Client: My target is a putative small heat shock protein C4 from Entamoeba, possibly just one domain: MHSQALLRPTPFNPFIQQQRNQKIFVDGKGTGHWAPEIWEPPCELLEADHIYLLKLEVPGIDKKTLSVKYANNWVVITGTRQIEGKIEFTEFLYGTFRREIPLPTDVDGEKIKAKYQDGILAVVIPKKSPMGWVKVDIN

The starting design is a 91-residue minibinder: GKREYFLYVLVTKGKDGKVTKISADFVNELGNLLFSGTFSSVEEAKQKALDYIKKEYPDKKIDIKEEPDEVPDPDGEEVIEYSFDFTVDLN

Modelled complex:
Amino acid sequence: MHSQALLRPTPFNPFIQQQRNQKIFVDGKGTGHWAPEIWEPPCELLEADHIYLLKLEVPGIDKKTLSVKYANNWVVITGTRQIEGKIEFTEFLYGTFRREIPLPTDVDGEKIKAKYQDGILAVVIPKKSPMGWVKVDIN
Amino acid sequence: GKREYFLYVLVTKGKDGKVTKISADFVNELGNLLFSGTFSSVEEAKQKALDYIKKEYPDKKIDIKEEPDEVPDPDGEEVIEYSFDFTVDLN
């Protein structure tokens, strides 16, 4: 069975509890499955009258690895944060991340805009115009 | 660099063709909602956006692109969308 650390509670570790209690360490000593293969950055979604505003906190991402895709009322965001050097201690998650955000059906997917700056990926998501009656052809 | 702002305006008309509501959202490219509300005209909403940008960048030129995307309802209700992209070139 393939496992992901985000789907499993971390084992009790006094060092982790002394630091943050709920953090996964990426250990350069190879002490097991201490980081997820795919991690999920924090995100927020704000709804305004005509747009949705989605932000992800993703500091240290290589911008060239960022991908924002929209299909079937989902926004899918992926990217990679790499370990450089020997880490003695970290509370960061590394490797590939993925967020899948379901959106209402009133999104205009062809007009979505995204920008990454200062560790924040911002996604501006316009709504479609309201529509009234739909004409149905009779043959 | 450049800085971008987006203004989304919706004009709703009743069956008599009279405007019943004008509402707008103004956001920067970093996903911050700068204002949201109702207005007496599209020009009022646009001017409020310009005033905000001029306060942030008083000595910079502001380029504006209007990209209307309207689909009138043939059965009497009309909704008109306006989309304005504001660009400030910092160099």

How does it sit?

Consultant: All structures and binding outcomes here are computed predictions, not measurements. The binder's Y8 and V27 cover a hydrophobic patch formed by target I51, L53, V124 and P126. Its S23 and D25 hydrogen-bond to the target loop carrying D49 and H50. Around them, binder E29, D69 and D85 form salt bridges with target K115, K111 and K113, respectively.

Client: What happens in the first trial, E29R with S36E?

Consultant: Binder E29 reaches target K115 from a loop, while S36, on strand 3, grazes target D49. The pair is predicted to be very harmful, and no reliable pose emerges. Replacing a salt bridge with like charges is a plausible cause, though S36E may contribute.

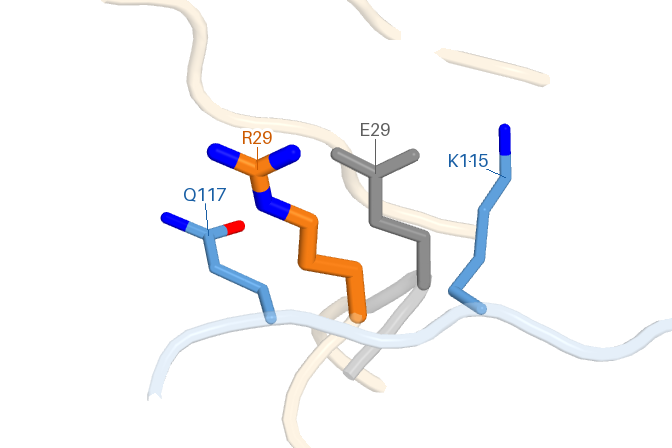
E29R beside target K115 and Q117, with the old side chain gray, the new one orange and target residues blue. The close-ups each come from a single predicted structure, whose polar contacts are dashed; the description keeps to bonds found in a majority of the models.

Client: What about E4I?

Consultant: E4, on the binder's first strand, has no consistent target contact. The substitution is predicted to be harmful. Isoleucine finds no partner either, so the contacts leave this unexplained.

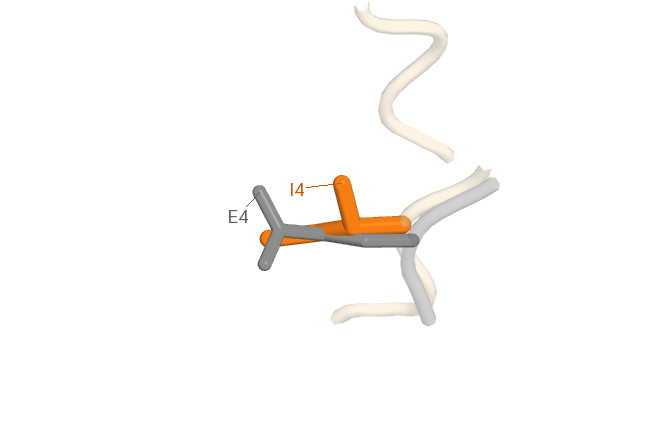
E4I, with no target residue near enough to draw.

Client: And Y8M, on the same strand?

Consultant: The tyrosine rests against target I51, V124 and P126. Replacing it is predicted to be harmful. Methionine keeps only P126, and binder V27 loses target I51, although binder E4 gains a salt bridge to target K115. A slender chain probably covers this patch less well than a broad ring.

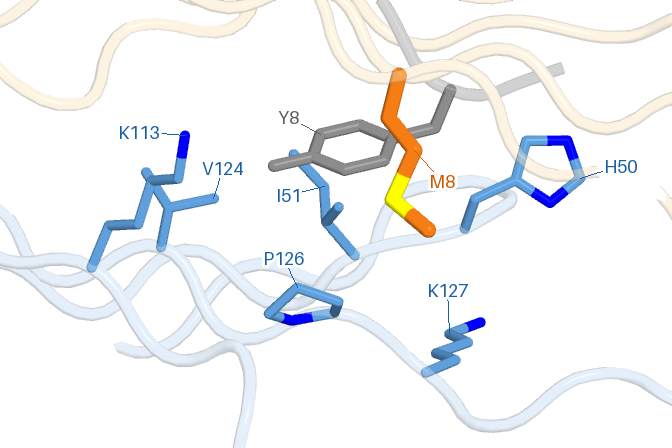
Y8M among target residues including I51, V124 and P126.

Client: How does G31Y fare?

Consultant: This loop glycine lightly brushes target L53, K55, A122 and V124. Tyrosine here is predicted to be very harmful, leaving the binder's placement uncertain. There may be no room for a ring, or the loop may need glycine's backbone flexibility.

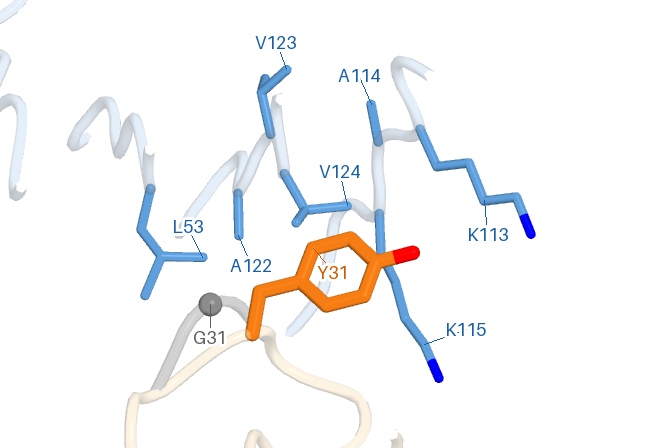
G31Y facing target residues including L53, A122 and V124.

Client: What does D25I do?

Consultant: From binder strand 2, D25 hydrogen-bonds to the backbone of target D49 and H50 and touches target I51, while lying near D49's negative charge. The change is predicted to be very harmful. No dependable pose remains. Isoleucine's side chain cannot make those hydrogen bonds, which likely matter more than relieving the repulsion.

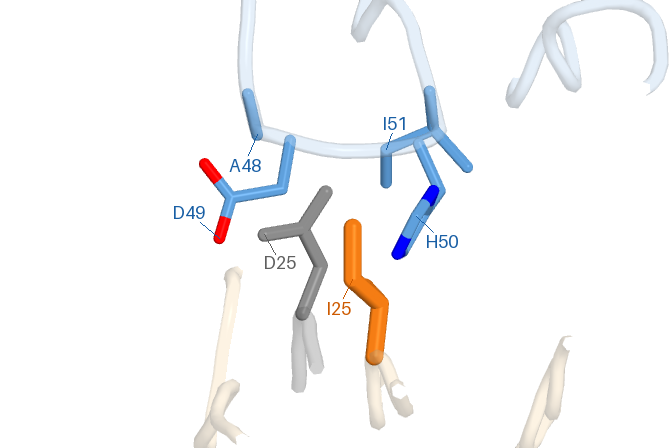
D25I beside target A48, D49, H50 and I51.

Client: And L33K?

Consultant: This loop leucine leans on target A48. Lysine is predicted to be harmful. It only skims target A48 and L53, suggesting that a charged side chain suits this nonpolar edge poorly.

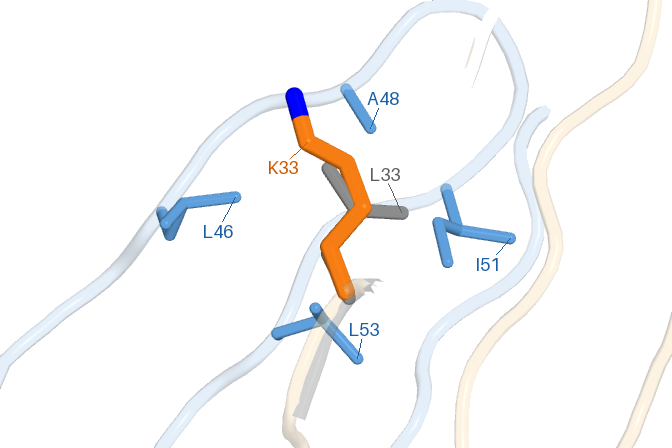
L33K near target L46, A48, I51 and L53.

Client: What comes of L10V?

Consultant: L10, on binder strand 1, lies against target H50. This substitution is predicted to be helpful, and it enters the parent sequence. Valine keeps the same contact, so no new partner explains the gain. Its branched shape favors strands and may steady the binder's sheet.

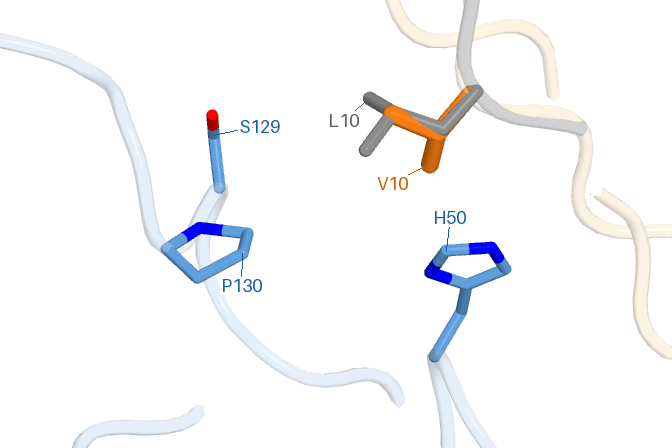
L10V near target H50, S129 and P130.

Client: What about F6Q with E29K?

Consultant: In the parent sequence, F6 on strand 1 touches target K113 and V124, and E29 pairs with target K115. Together the changes are predicted to be very harmful, with no trustworthy pose. Charge reversal is again a suspect, but so is losing the aromatic ring.

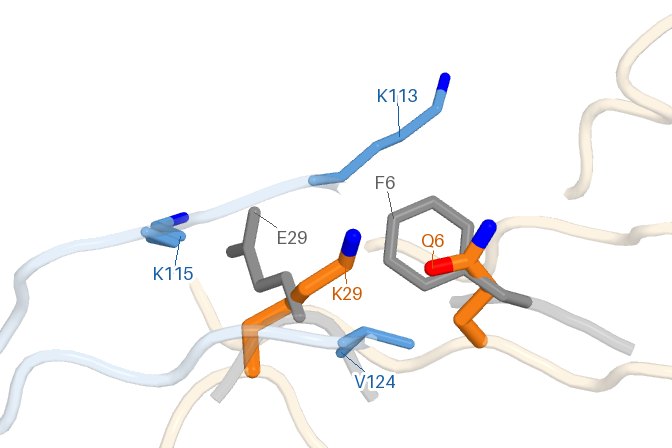
E29K and F6Q with target K113, K115 and V124.

Client: How about L30R?

Consultant: Binder L30 sits in a loop against target Q117. Arginine is predicted to be very harmful. It keeps that contact and adds a salt bridge to target D118, but binder F6 loses target V124, and binder S23 loses its backbone hydrogen bond to target H50. The new pairing may pull the binder out of position.

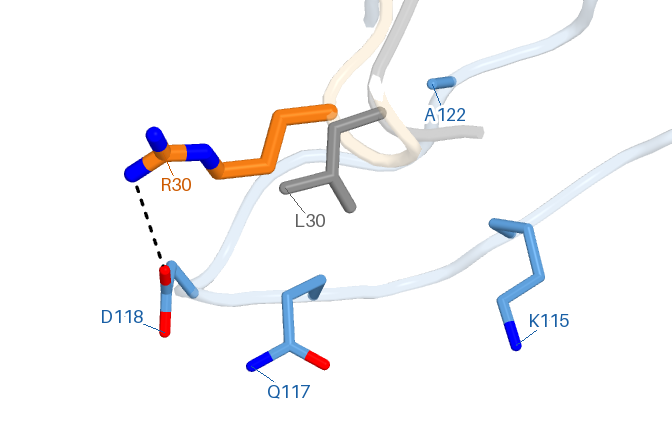
L30R with target K115, Q117, D118 and A122.

Client: And D69Q?

Consultant: This loop aspartate pairs with target K111 but also lies near the acidic target D108. The swap is predicted to be harmless, with no real gain, and is not kept. Glutamine makes no lasting contact, so lost attraction and relieved repulsion may cancel.

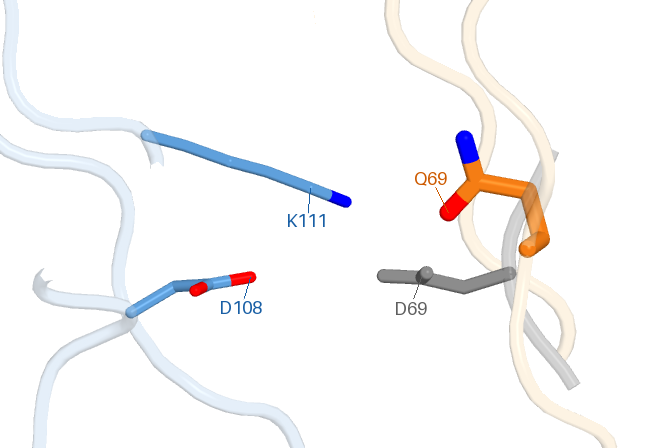
D69Q near target D108 and K111.

Client: What happens with V10L plus D69E?

Consultant: Binder V10 touches target H50, and D69 has that bridge to target K111. The combination is predicted to be harmful. Both interactions survive with the new residues. Undoing the earlier valine substitution could account for the loss, so glutamate is not necessarily at fault.

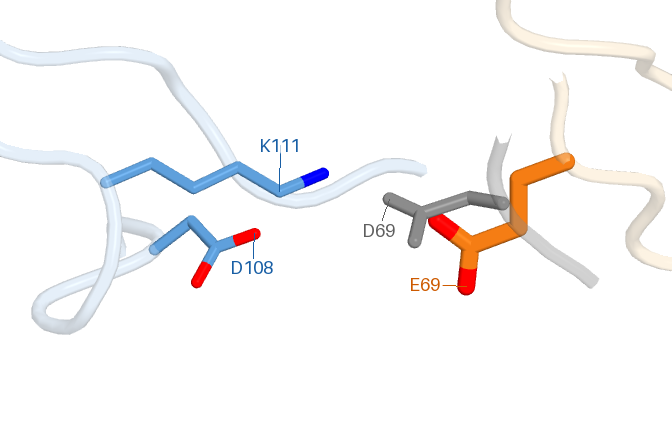
D69E near target D108 and K111.

Client: And E81Y with D85N?

Consultant: Both lie on binder strand 5, where E81 hydrogen-bonds to the backbone of target S129 and D85 pairs with target K113. This trial is predicted to be harmless, and the parent sequence stays. Tyrosine still touches S129, while asparagine disengages. New links may compensate: binder E67 bridges to target K113, and binder P68 makes a backbone hydrogen bond to target K111.

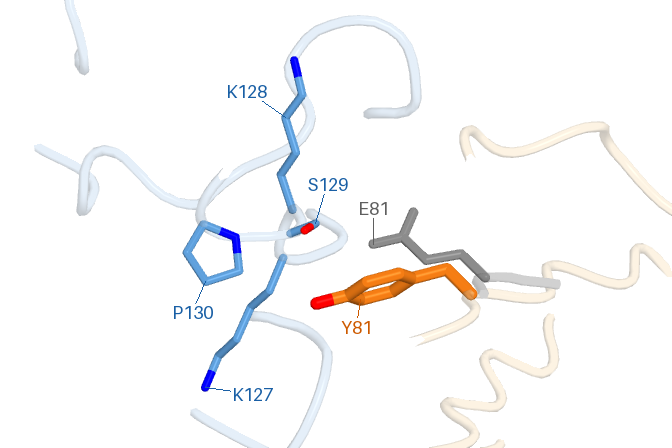
E81Y beside target K127, K128, S129 and P130.

Client: What about D25S with E81F?

Consultant: Binder D25 nestles against target A48 through I51, bonding to the backbone there, as E81 does at target S129. These substitutions are predicted to be very harmful. Serine retains only a contact with target H50, phenylalanine meets target K128 and S129, and binder S23 loses its backbone bond to H50. Since position 81 tolerates tyrosine in the previous trial, D25S is the likelier cause, though it is not isolated.

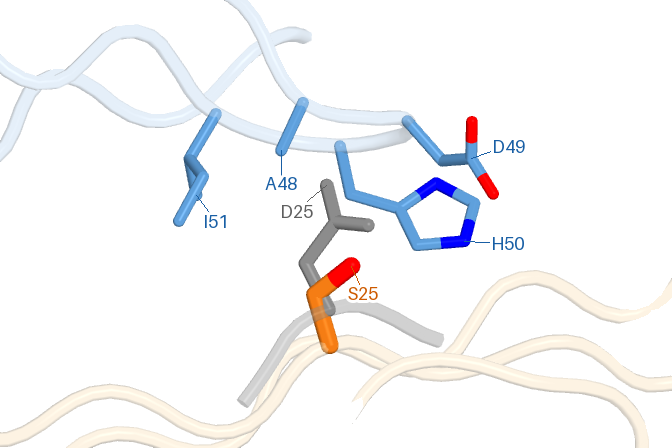
D25S beside target A48, D49, H50 and I51.

Client: How do D69Y and E77M fare?

Consultant: Both are binder loop residues, D69 pairing with target K111 and E77 grazing target M131. Changing them is predicted to be very harmful. Tyrosine scarcely reaches K111, methionine has no stable partner, and binder P74 now meets target W133. The lost salt bridge seems insufficient as an explanation, because D69Q loses it too. The loop may rearrange.

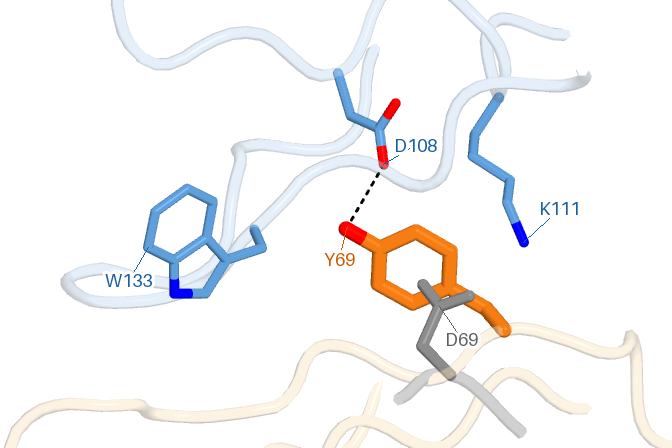
D69Y with target D108, K111 and W133.

Client: What does E29L do on its own?

Consultant: The glutamate both lies against target K115 and pairs with its charge. Leucine is predicted to be harmful. It preserves the packing without the salt bridge, and although binder E4 picks up K115, contacts from binder Y8, S23 and N32 are lost. An acid at position 29 probably helps align the wider interface.

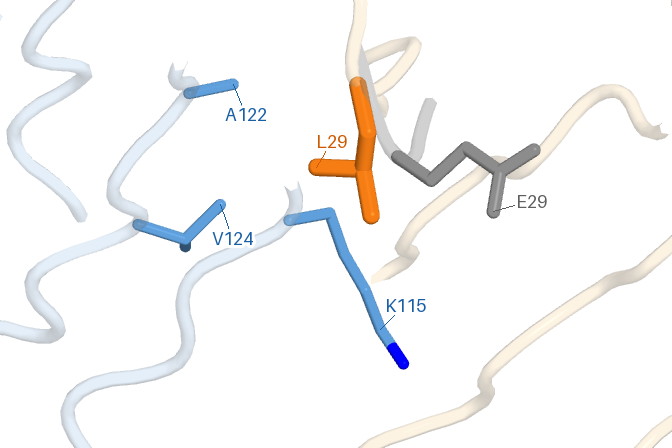
E29L with target K115, A122 and V124.

Client: And K2E with E77N?

Consultant: Binder K2, on strand 1, just brushes target K115, as E77 does target M131. The pair is predicted to be very harmful. The new glutamate has no regular contact, asparagine settles against M131, and salt bridges appear elsewhere to target K111, K113 and K115. These contacts do not explain the decline.

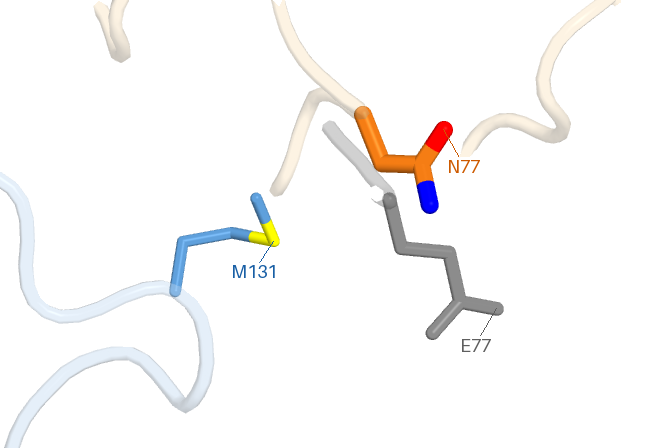
E77N beside target M131.

Client: What about D73N with S83E?

Consultant: Binder D73 lies in a loop against target G132 and W133, while S83, on strand 5, hardly reaches target K111. This pair is predicted to be helpful, and both join the parent sequence. N73 only skims target P130, M131 and G132, while E83 takes over the salt bridge to target K113 from binder D85. That pairing may be better placed, but neither substitution can be credited alone.

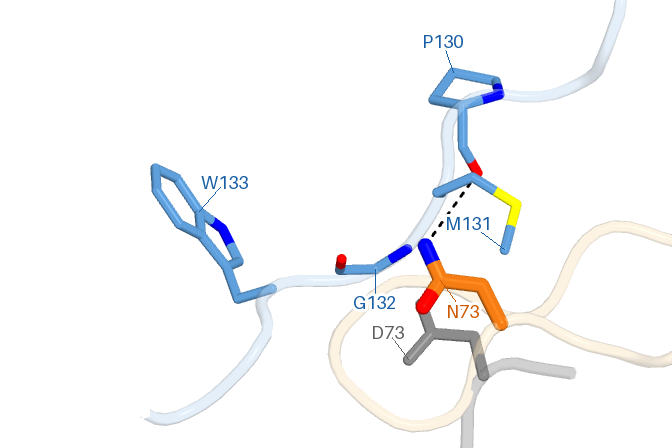
D73N with target P130, M131, G132 and W133.

Client: How about E29D with E70I?

Consultant: Binder E29 pairs with target K115, and E70, in a loop, lies near the like charge of target D108. The changes are predicted to be harmless but bring no advance, and are not carried forward. Aspartate keeps the salt bridge, and isoleucine has no persistent contact. Charge seems to matter more than length at position 29.

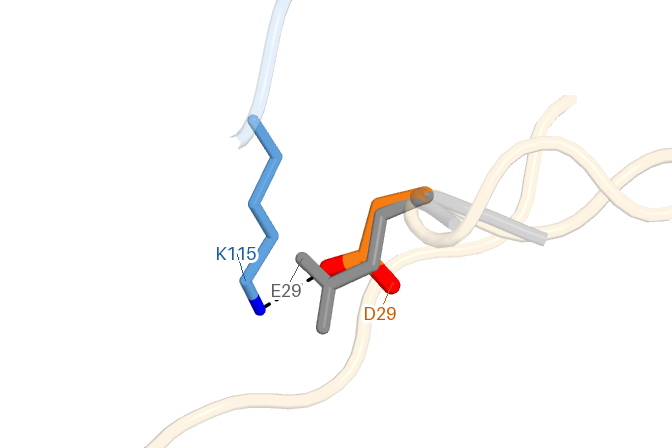
E29D beside target K115.

Client: And N28D?

Consultant: N28, on binder strand 2, makes only glancing contact with target V124. Aspartate is predicted to be harmless, leaving the parent sequence unchanged. Its contact is equally faint, which probably explains the indifference.

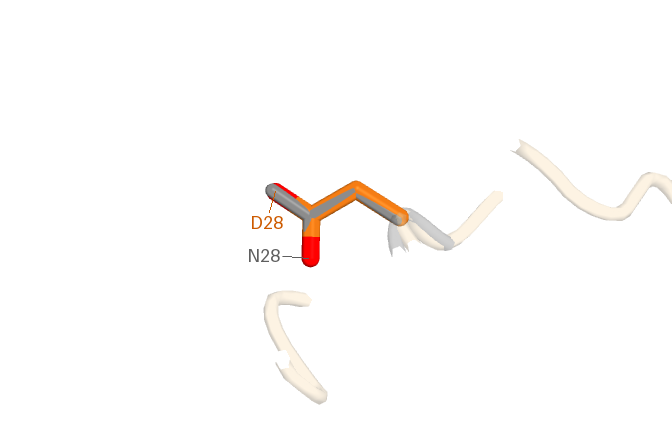
N28D, with no target residue close enough to show.

Client: Which design is best overall?

Consultant: The one carrying L10V, D73N and S83E, which is predicted to be far better than the start and has a confidently modelled interface: GKREYFLYVVVTKGKDGKVTKISADFVNELGNLLFSGTFSSVEEAKQKALDYIKKEYPDKKIDIKEEPDEVPNPDGEEVIEYEFDFTVDLN

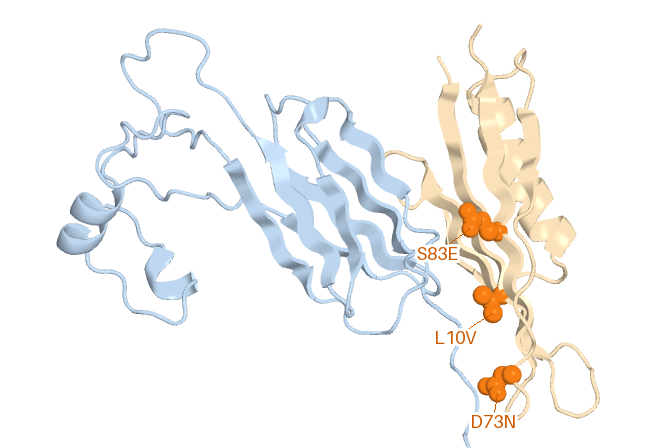
The final complex, with the target pale blue, the binder pale orange and side chains that differ from the start as orange spheres.

Client: So what does this target want from a binder?

Consultant: The predictions favor hydrophobic cover over target I51, L53, V124 and P126, supplied by the binder's aromatic Y8 and its V27. On the binder, they also prefer valine to leucine at 10, leucine to a positive residue at 30 and 33, and glycine to tyrosine at 31.

The favored polar anchors are binder D25, bonding alongside S23 to the target loop around H50, and an acid at 29 facing target K115. Binder E83 facing target K113 is favored in company with N73, while positions 28, 69, 70, 81 and 85 tolerate some changes.

The predictions argue against replacing D25, removing the ring at 8, or putting positive charge at 29. They also caution against judging by salt bridges alone, since a new one can come at the cost of the central packing and backbone hydrogen bonds.